# Editing an antibody Fv against a DUF479 domain

The target was a DUF479 domain-containing protein from Flavobacteriales.

Target sequence: MNYLAHLFLSDRDSDLRLGNFIGDHVKGNPFKVYTVPIANGVIFHRWIDSYADSAPEVRAARAEIRPVLGRFSGVGVDLLYDHFLAKNFAQLHPNVSLRAFVDEVQGDLQARVGEMPASSQRFFNAMVIRDWLLDYGTREGMLGVCCAMDSRLLIRLQVTSPLCRLFEAADAAGFQSLEMAFVSFWERIQNDARAFVQLERLITG

Starting Fv: VH: EVQLVESGGGLVQPGGSLRLSCAASGFTFSHSSMSWVRQAPGKGLEWVSVINNLGATFYADSVKGRFTISRHNSKNTLYLQMNSLRAEDTAVYYCARERSHDQVWGQGTTVTVSS VL: DIVMTQSPSFLSASVGDRVTITCRASQGSEFDVAWYQQKPGKAPKLLIYATRVRPSGVPSRFSGSGSGTEFTLTISSLQPEDFATYYCQQDDEPPPWTFGQGTKLEIK

Predicted structure:
Amino acid sequence: MNYLAHLFLSDRDSDLRLGNFIGDHVKGNPFKVYTVPIANGVIFHRWIDSYADSAPEVRAARAEIRPVLGRFSGVGVDLLYDHFLAKNFAQLHPNVSLRAFVDEVQGDLQARVGEMPASSQRFFNAMVIRDWLLDYGTREGMLGVCCAMDSRLLIRLQVTSPLCRLFEAADAAGFQSLEMAFVSFWERIQNDARAFVQLERLITG
Amino acid sequence: EVQLVESGGGLVQPGGSLRLSCAASGFTFSHSSMSWVRQAPGKGLEWVSVINNLGATFYADSVKGRFTISRHNSKNTLYLQMNSLRAEDTAVYYCARERSHDQVWGQGTTVTVSS
Amino acid sequence: DIVMTQSPSFLSASVGDRVTITCRASQGSEFDVAWYQQKPGKAPKLLIYATRVRPSGVPSRFSGSGSGTEFTLTISSLQPEDFATYYCQQDDEPPPWTFGQGTKLEIK
Repeated sequence: MNYLAHLFLSDRDSDLRLGNFIGDHVKGNPFKVYTVPIANGVIFHRWIDSYADSAPEVRAARAEIRPVLGRFSGVGVDLLYDHFLAKNFAQLHPNVSLRAFVDEVQGDLQARVGEMPASSQRFFNAMVIRDWLLDYGTREGMLGVCCAMDSRLLIRLQVTSPLCRLFEAADAAGFQSLEMAFVSFWERIQNDARAFVQLERLITG
Repeated sequence: EVQLVESGGGLVQPGGSLRLSCAASGFTFSHSSMSWVRQAPGKGLEWVSVINNLGATFYADSVKGRFTISRHNSKNTLYLQMNSLRAEDTAVYYCARERSHDQVWGQGTTVTVSS
Repeated sequence: DIVMTQSPSFLSASVGDRVTITCRASQGSEFDVAWYQQKPGKAPKLLIYATRVRPSGVPSRFSGSGSGTEFTLTISSLQPEDFATYYCQQDDEPPPWTFGQGTKLEIK
């Protein structure tokens, strides 16, 4: 799962949202560095990724796009699922538009940018300036994100990746079938995520 | 159609002040990051400043402390307040809408700083 | 600040030629490079972003590449409308987003 999905599942809890947003950049035990509410957000981030990795829909999607994306099929499904979430946002979050959700979340995180690791601050500033979360909702926008990731992987790690072929892969696998599987997965993870967060608060509260 | 129109350029003496405006149309201004880029006569492009849609601002070292970028979202207008102007600030000033794949530039407005 | 040094500063070429413009960064490659075309009296036009990605509507003869601190713009077969000045720009976070000095491409 990528940033839009993680932020959606954090609901309106500012500490959970912050911890979830920085999760990729926090190694080891987050309770050593962060307050309990923020550290719980980091743990939630890790739970979401583990949940998605073991999900039947995600495993099937990875297998179906693997002929085109190869070893990058995991990253590909993460991007594709954020695309489906943004594209279908009105149906999946009937009270709030994608634009309004993104503005509210980024405004909250902007007020707290100083609490982030330096790498998270750099990513957040770029995400806001370039409007990346809104780009997820269209093929052209997500294609731009994917091609930019290919470029960064090549430049920084000298790794050639085919992420720019994301929609070629999805269309060959059956775009609508992948989207329907995402919707089923998304309904289930929302319920299980609420249950996880409630339990986490009771244990640490 | 997305359009950006700069105005407010002119002749000003060193040490003076000037306020540039950039009128935006054809898109939702409040959702966009906006920047200023300048070009001195016969010279290359120089990045000046950016403001994101949340109001965070960034400046080139050459203008920091003298220039202020701001926005008025209900008027669809970007501003550049330029104080303590110097001869080297003489340039055409462009405003731009910042997006990775869909960047739009204005036509520019000319600022001349001369005695 | 990251200094972007373009070479050559001036290039004379004929229609149909393959041309390459180089931009070198003073520091590491934790950023991407954009390329712009500017004709006299006009605003710059984006040709390449994210080092090698071509926006919609830009002809396929334009390509970008880069590795380490070296970045290139290539025009595979020069057309009459391609005679212009070209700029690279780094997009490091946080800003500033510095430009190269420019390369003027003229008819031979």

The site was largely helical. One part ran from Arg99 through Asp103 to Gln110, another from Arg122 through Ile129 and Arg130 to Asp135, and a third from Glu140 to Arg156. The starting heavy chain faced the first two, and the light chain the last two.

Binder residues carry H: or L: for the heavy or light chain and are numbered sequentially along each. Target residues have no prefix. Every structure and outcome here came from a prediction model, and none was measured. Each design was compared with the baseline, the best design up to that point.

## Design 1: H:S33L/H:F58Y/L:D92P

With H:S33L/H:F58Y/L:D92P, the Fv came out far behind in the prediction. H:Ser33 in CDR-H1 had hydrogen-bonded to the backbone of Ile129, H:Phe58 in CDR-H2 had rested against the same residue, and L:Asp92 in CDR-L3 had formed a salt bridge with Arg122. Leucine cannot make that side-chain hydrogen bond, and proline has no charge to offer arginine. The variant had no reliable placement, however, and no single edit could be blamed. The starting Fv remained the baseline.

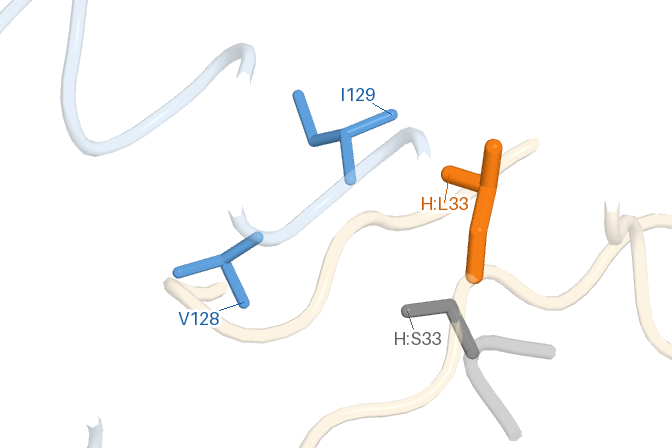
H:S33L beside target Val128 and Ile129, with the old side chain in gray, the new one in orange and target residues in blue. Here and below, any dashes link polar atoms that lie close in one sampled model; the description keeps to bonds found in a majority of the models.

## Design 2: L:E93L

L:E93L was predicted to bind far better. Both the glutamate and the leucine at this CDR-L3 position touched Ala126. An alanine's methyl group offers nothing to a carboxylate, so a hydrophobic neighbor probably suited it better. Elsewhere, H:Val50 reached Ile129, H:Phe58 reached Asn125, and the H:Leu54 backbone hydrogen-bonded to Gln110, while L:Glu30 lost its salt bridge to Arg156. This design became the baseline.

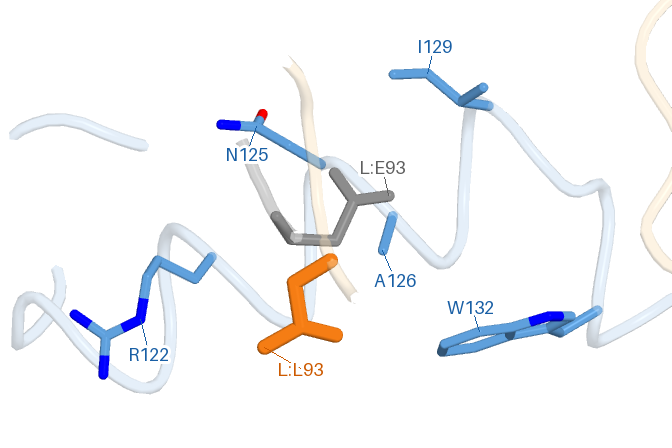
L:E93L with target Arg122, Asn125, Ala126, Ile129 and Trp132.

## Design 3: H:G55S/H:A56F/H:E98F

Predicted affinity decreased sharply with H:G55S/H:A56F/H:E98F. In CDR-H2, H:Gly55 and H:Ala56 had only grazed Gln110. The new serine made no lasting contact, and the phenylalanine leaned on Gln110, whose hydrogen bonds to H:Asn52 and H:Leu54 disappeared. In CDR-H3, replacing H:Glu98 removed a salt bridge to Arg130 and put no contact in its place. Either loss of polar pairing could have been costly. The edits were dropped.

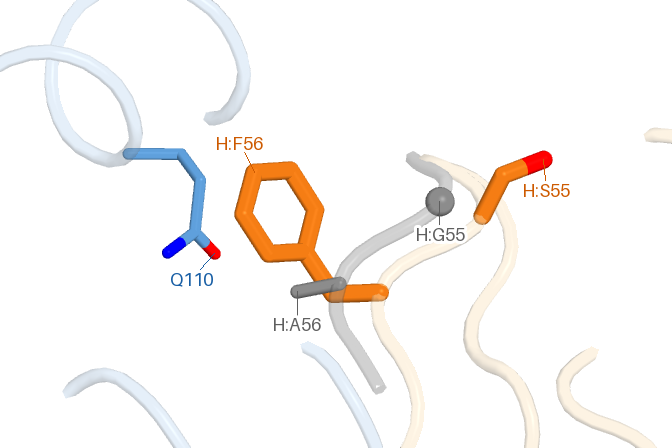
H:G55S/H:A56F next to target Gln110.

## Design 4: H:L54H/H:S100R/L:D91L

The combination H:L54H/H:S100R/L:D91L came out ahead in the prediction. At CDR-H2 position 54, histidine gave up leucine's Val128 contact and backbone hydrogen bond, but lay across Asp103, Gln106, Gly107 and Gln110. In CDR-H3, H:Ser100 had hydrogen-bonded to Trp132. Arginine instead touched Trp132 and Gly144 and formed a salt bridge with Asp135, despite sitting near the positive Arg152.

L:Leu91 in CDR-L3 traded aspartate's salt bridge with Arg130 for a nonpolar contact, so that particular bridge seemed dispensable. The gain could not be divided among the edits, and all three entered the baseline.

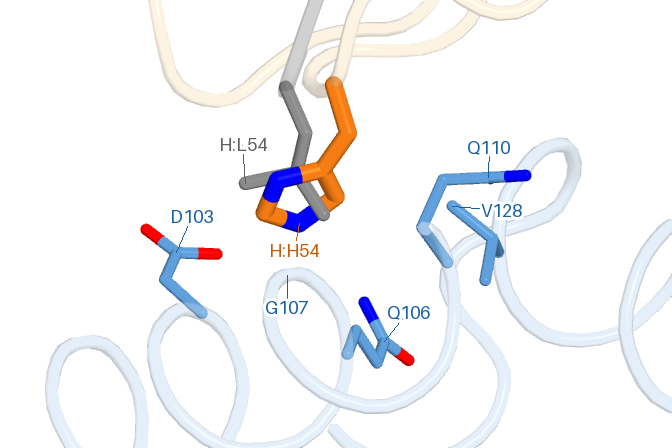
H:L54H with target Asp103, Gln106, Gly107, Gln110 and Val128.

## Design 5: H:H31D

H:H31D was predicted to impair binding. H:His31 in CDR-H1 had rested against Arg99, and aspartate kept that contact while adding a salt bridge. It also put a negative charge close to Asp103. Repulsion there may have outweighed the new pairing, a reason to check the neighbors of any charged partner. Histidine stayed.

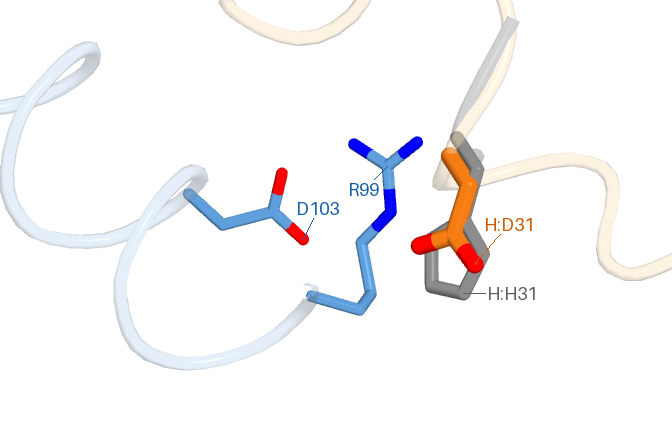
H:H31D near target Arg99 and Asp103.

## Design 6: H:F58S

Predicted affinity fell steeply with H:F58S. The phenylalanine ring had covered Asn125 and Ile129, whereas serine made no steady contact with the target. L:Pro95 lost its hold on Ile129 too. The small, polar side chain probably left this hydrophobic spot poorly covered, and the baseline kept phenylalanine.

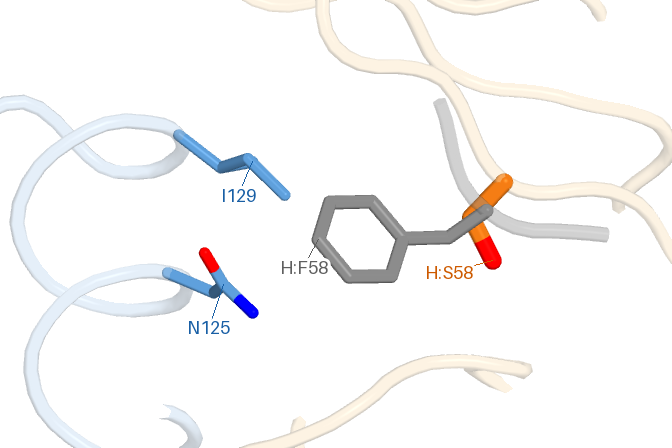
H:F58S with target Asn125 and Ile129.

## Design 7: H:F58Y/L:D32S/L:A50L

The Fv carrying H:F58Y/L:D32S/L:A50L was predicted to bind much worse. In the baseline, H:Phe58 met Asn125 and Ile129, L:Asp32 in CDR-L1 met Ala148, and L:Ala50 in CDR-L2 sat against Gly144, Cys147 and Ala148. Such small target residues let a loop approach closely, which may have left no room for leucine. That remained a guess, since the variant had no dependable docked structure. H:F58Y had also been part of Design 1, but never appeared alone. Nothing was carried forward.

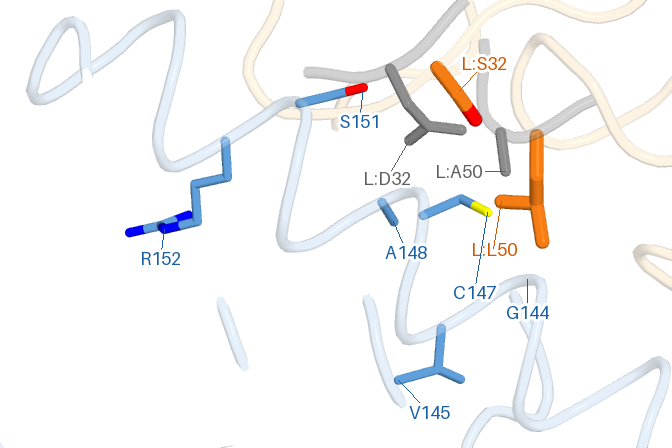
L:D32S/L:A50L with target Gly144, Val145, Cys147, Ala148, Ser151 and Arg152.

## Design 8: H:R99E/H:R100D/L:P95V

H:R99E/H:R100D/L:P95V came out far behind in the prediction. Both CDR-H3 arginines had formed salt bridges with Asp135, and L:Pro95 in CDR-L3 had touched Ile129. Reversing both charges would turn attraction to Asp135 into repulsion, a plausible cause, although losing the proline could also have loosened its loop. The new contacts were too uncertain to read. The baseline was unchanged.

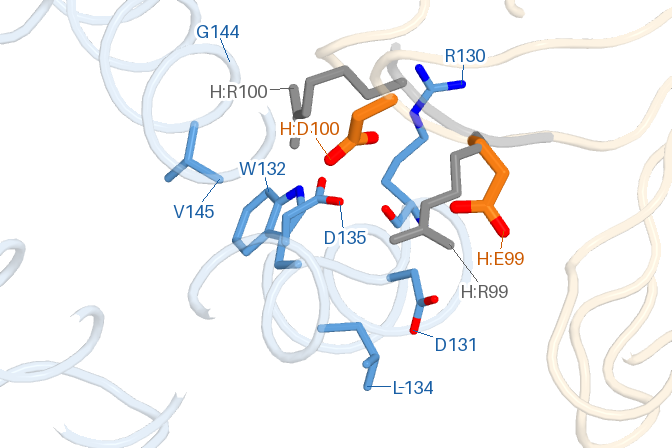
H:R99E/H:R100D laid onto the earlier design's pose, with target Arg130, Asp131, Trp132, Leu134, Asp135, Gly144 and Val145.

## Design 9: H:H54F/L:R52E/L:P94S

Predicted affinity increased with H:H54F/L:R52E/L:P94S. H:Phe54 kept histidine's contacts from Asp103 to Gln110 and added Val128, as might suit a larger, more hydrophobic ring lying over a helix. In CDR-L3, L:Pro94 had simply touched Arg122, while serine hydrogen-bonded to it, and L:Asp92 regained its salt bridge there.

L:Glu52 in CDR-L2 touched Cys147 and Cys164 as arginine had, but brought a like charge near Asp150, so its contacts showed no clear benefit. H:Asn53 also lost a hydrogen bond to Asp103. The three edits joined the baseline together, their separate contributions unknown.

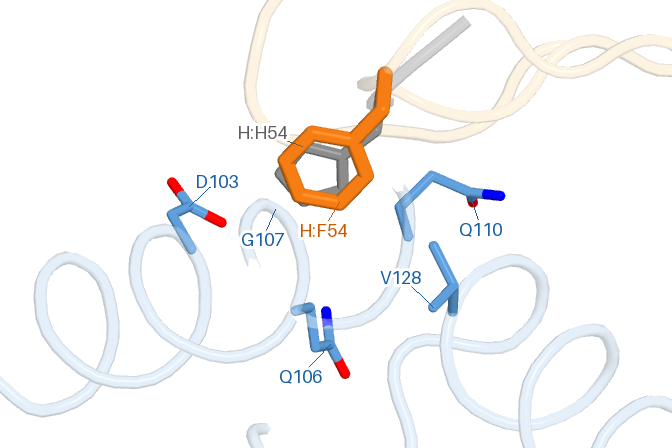
H:H54F with target Asp103, Gln106, Gly107, Gln110 and Val128.

## Design 10: L:S29M

L:S29M was predicted to bind worse. L:Ser29 in CDR-L1 had only brushed Arg122, Arg152, Ile155 and Arg156, and methionine did no more than brush Ser151 and Ile155. The salt bridges from L:Glu30 to Arg122 and H:Arg99 to Asp135 were lost, though CDR-H3 made new hydrogen bonds. Those shifts may have mattered, but the edited residue's own contacts did not explain the decline. Serine was retained.

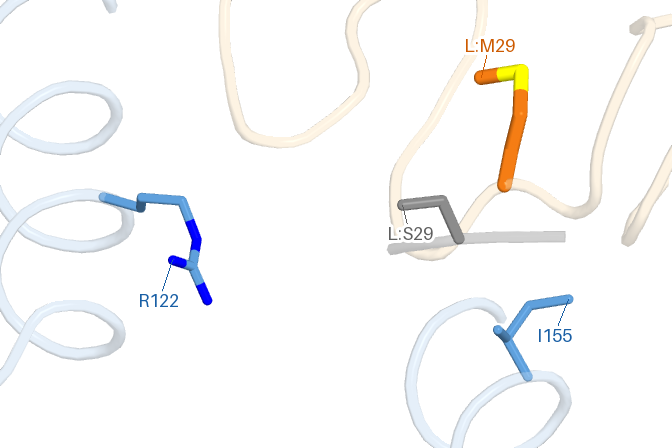
L:S29M near target Arg122 and Ile155.

## Design 11: H:N52Y

H:N52Y was predicted to impair binding severely. H:Asn52 in CDR-H2 had hydrogen-bonded to Gln110 while nestling against Val128. Tyrosine was probably too bulky for that space and unable to reproduce the short amide's hydrogen bond, though the variant gave no trustworthy complex in which to check. Asparagine stayed.

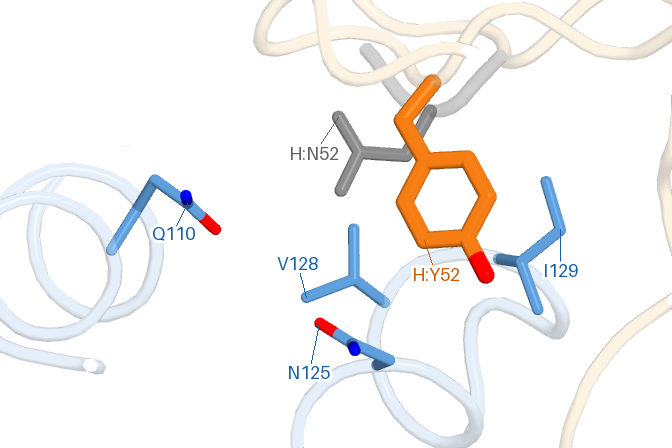
H:N52Y with target Gln110, Asn125, Val128 and Ile129.

## Design 12: H:S33M

With H:S33M, predicted affinity dropped heavily. H:Ser33 had both touched Ile129 and hydrogen-bonded to its backbone, and with methionine the Fv found no reliable position on the target. Like the leucine in Design 1, methionine added bulk and removed the hydroxyl. This time the edit stood alone, suggesting that the site needed a small hydrogen-bonding residue, however hydrophobic Ile129 looked. The baseline kept serine.

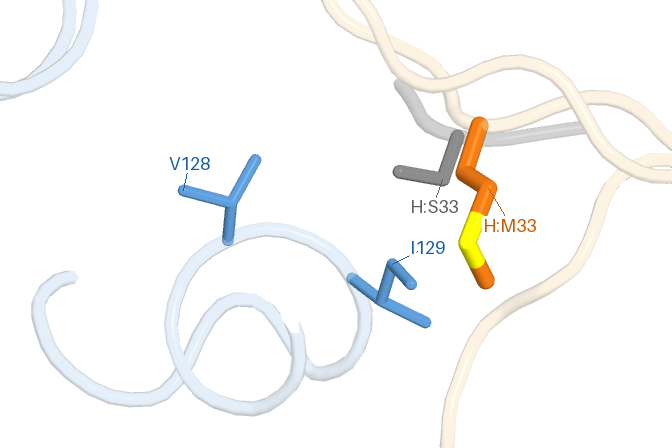
H:S33M beside target Val128 and Ile129.

## Design 13: H:R100K

H:R100K left predicted affinity about the same. In this baseline, H:Arg100 no longer paired with Asp135, and instead touched Gly144 while sitting near the like charge of Arg152. Lysine made no persistent contact. L:Asp32 gained a salt bridge to Arg130, and L:Tyr49 lost contact with Gly144. The arginine's contacts seemed to contribute little on balance, but it remained in the baseline.

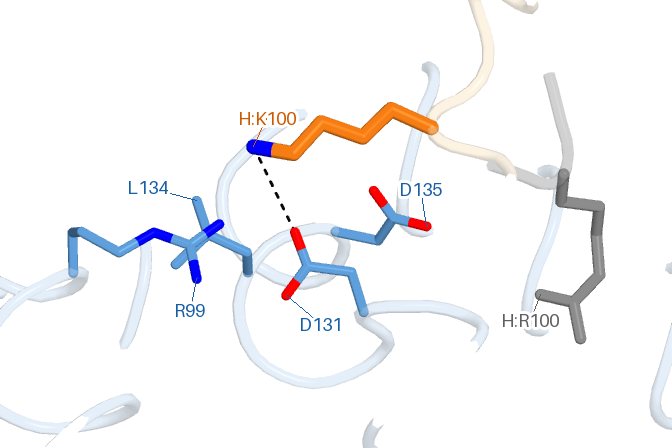
H:R100K, with the old binder laid onto the new pose, near target Arg99, Asp131, Leu134 and Asp135.

## Design 14: H:N52E/H:F54Y/L:D32G

H:N52E/H:F54Y/L:D32G was predicted to bind far worse. H:Glu52 lost asparagine's hydrogen bond to Gln110 and placed a charge against the hydrophobic Val128 and Ile129. H:Tyr54 kept the phenylalanine's contacts and added hydrogen bonds to Asp103, while L:Gly32 exchanged the Ala148 contact for a backbone hydrogen bond to Ser151.

Meanwhile, H:Ser33 lost its bond to Ile129, and H:Arg99 its bridge to Asp135. Given Design 11, position 52 was a reasonable suspect, but its effect was not isolated here. All three edits were discarded.

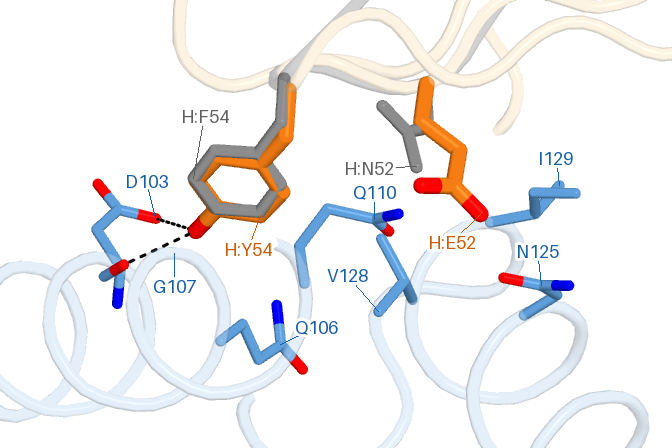
H:N52E/H:F54Y with target Asp103, Gln106, Gly107, Gln110, Asn125, Val128 and Ile129.

## Design 15: H:N53D/L:S29D/L:F31W

A large decrease in predicted affinity followed H:N53D/L:S29D/L:F31W. H:Asn53 in CDR-H2 had barely reached the target, and aspartate put a negative charge near Asp103, echoing Design 5. In CDR-L1, L:Asp29 turned a glancing contact into a salt bridge with Arg156. L:Trp31 kept phenylalanine's backbone hydrogen bond to Ser151 but moved from Ile155 to Arg152, and L:Glu30 lost contacts with Arg122 and Arg152. Both the repulsion and the rearranged loop could have contributed. The baseline stood.

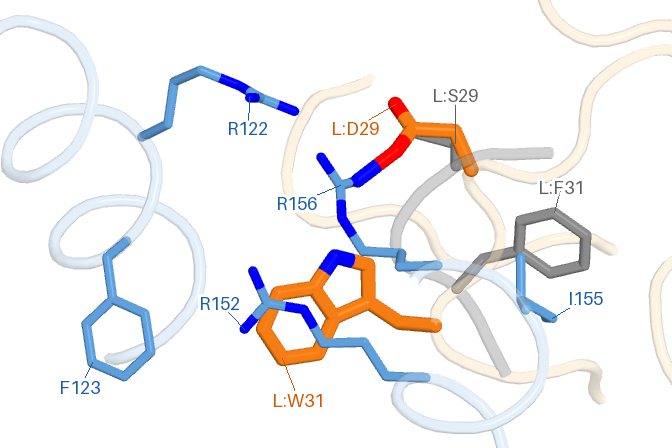
L:S29D/L:F31W with target Arg122, Phe123, Arg152, Ile155 and Arg156.

## Design 16: H:R100G/H:H101R/L:L93Y

H:R100G/H:H101R/L:L93Y came out roughly level in the prediction. Glycine gave up H:Arg100's contact with Gly144 and removed the charge near Arg152. Next door, H:Arg101 kept histidine's contact with Glu140, reached Gly141 and formed a salt bridge with Asp135. L:Tyr93 met the same residues as leucine: Arg122, Phe123, Ala126, Trp132 and Arg152. L:Asp32 gained salt bridges while L:Tyr49 lost contacts, so gains and losses may have canceled. The edits were not kept.

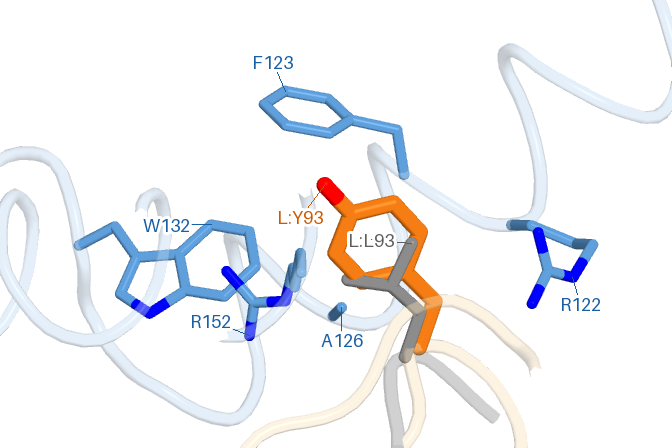
L:L93Y with target Arg122, Phe123, Ala126, Trp132 and Arg152.

## The final design

Design 9 was the best overall, and was predicted to bind far better than the starting Fv, with a confidently modelled interface. Relative to the start, it carried H:L54F/H:S100R/L:R52E/L:D91L/L:E93L/L:P94S.

Final Fv: VH: EVQLVESGGGLVQPGGSLRLSCAASGFTFSHSSMSWVRQAPGKGLEWVSVINNFGATFYADSVKGRFTISRHNSKNTLYLQMNSLRAEDTAVYYCARERRHDQVWGQGTTVTVSS VL: DIVMTQSPSFLSASVGDRVTITCRASQGSEFDVAWYQQKPGKAPKLLIYATEVRPSGVPSRFSGSGSGTEFTLTISSLQPEDFATYYCQQLDLSPPWTFGQGTKLEIK

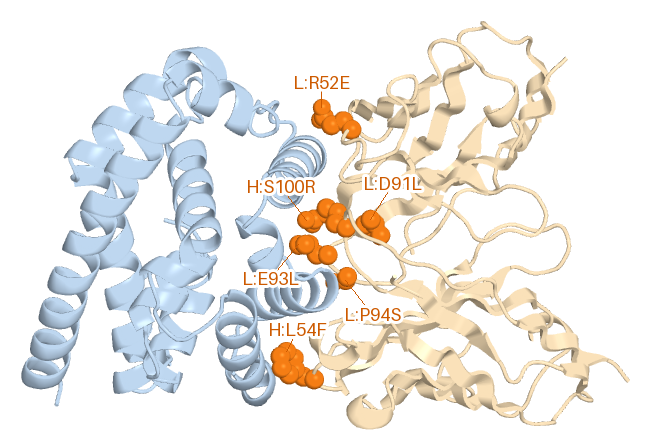
The final complex, with the target in pale blue, the binder in pale orange and side chains that differ from the start as orange spheres.

## What this target wants

The predictions favored a close fit around Val128 and Ile129: a small hydroxyl at H:Ser33 for the target backbone, a compact amide at H:Asn52 for Gln110, and a ring at H:Phe58 over Ile129. They also favored an uncharged, hydrophobic side chain at L:93, facing Ala126, Phe123 and Trp132. Leucine there gave the only gain traced to a single edit, and tyrosine appeared tolerable in combination. Rings at H:54, over the helix around Gly107, featured in both later gains, though always alongside other edits.

Around that core, the best model paired H:Glu98 with Arg130, H:Arg99 with Asp131 and Asp135, and L:Glu30 and L:Asp92 with Arg122, with L:Glu30 also reaching Arg156. Position H:100 looked more forgiving.

The predictions argued against bulk at H:33 or H:52, serine at H:58, methionine at L:29 and negative charge near Asp103. On evidence from combined edits only, they also disfavored an acidic CDR-H3 facing Asp135, the loss of H:Glu98 and a larger residue at L:50. A new salt bridge or hydrogen bond was not enough to raise predicted affinity when the surrounding fit suffered.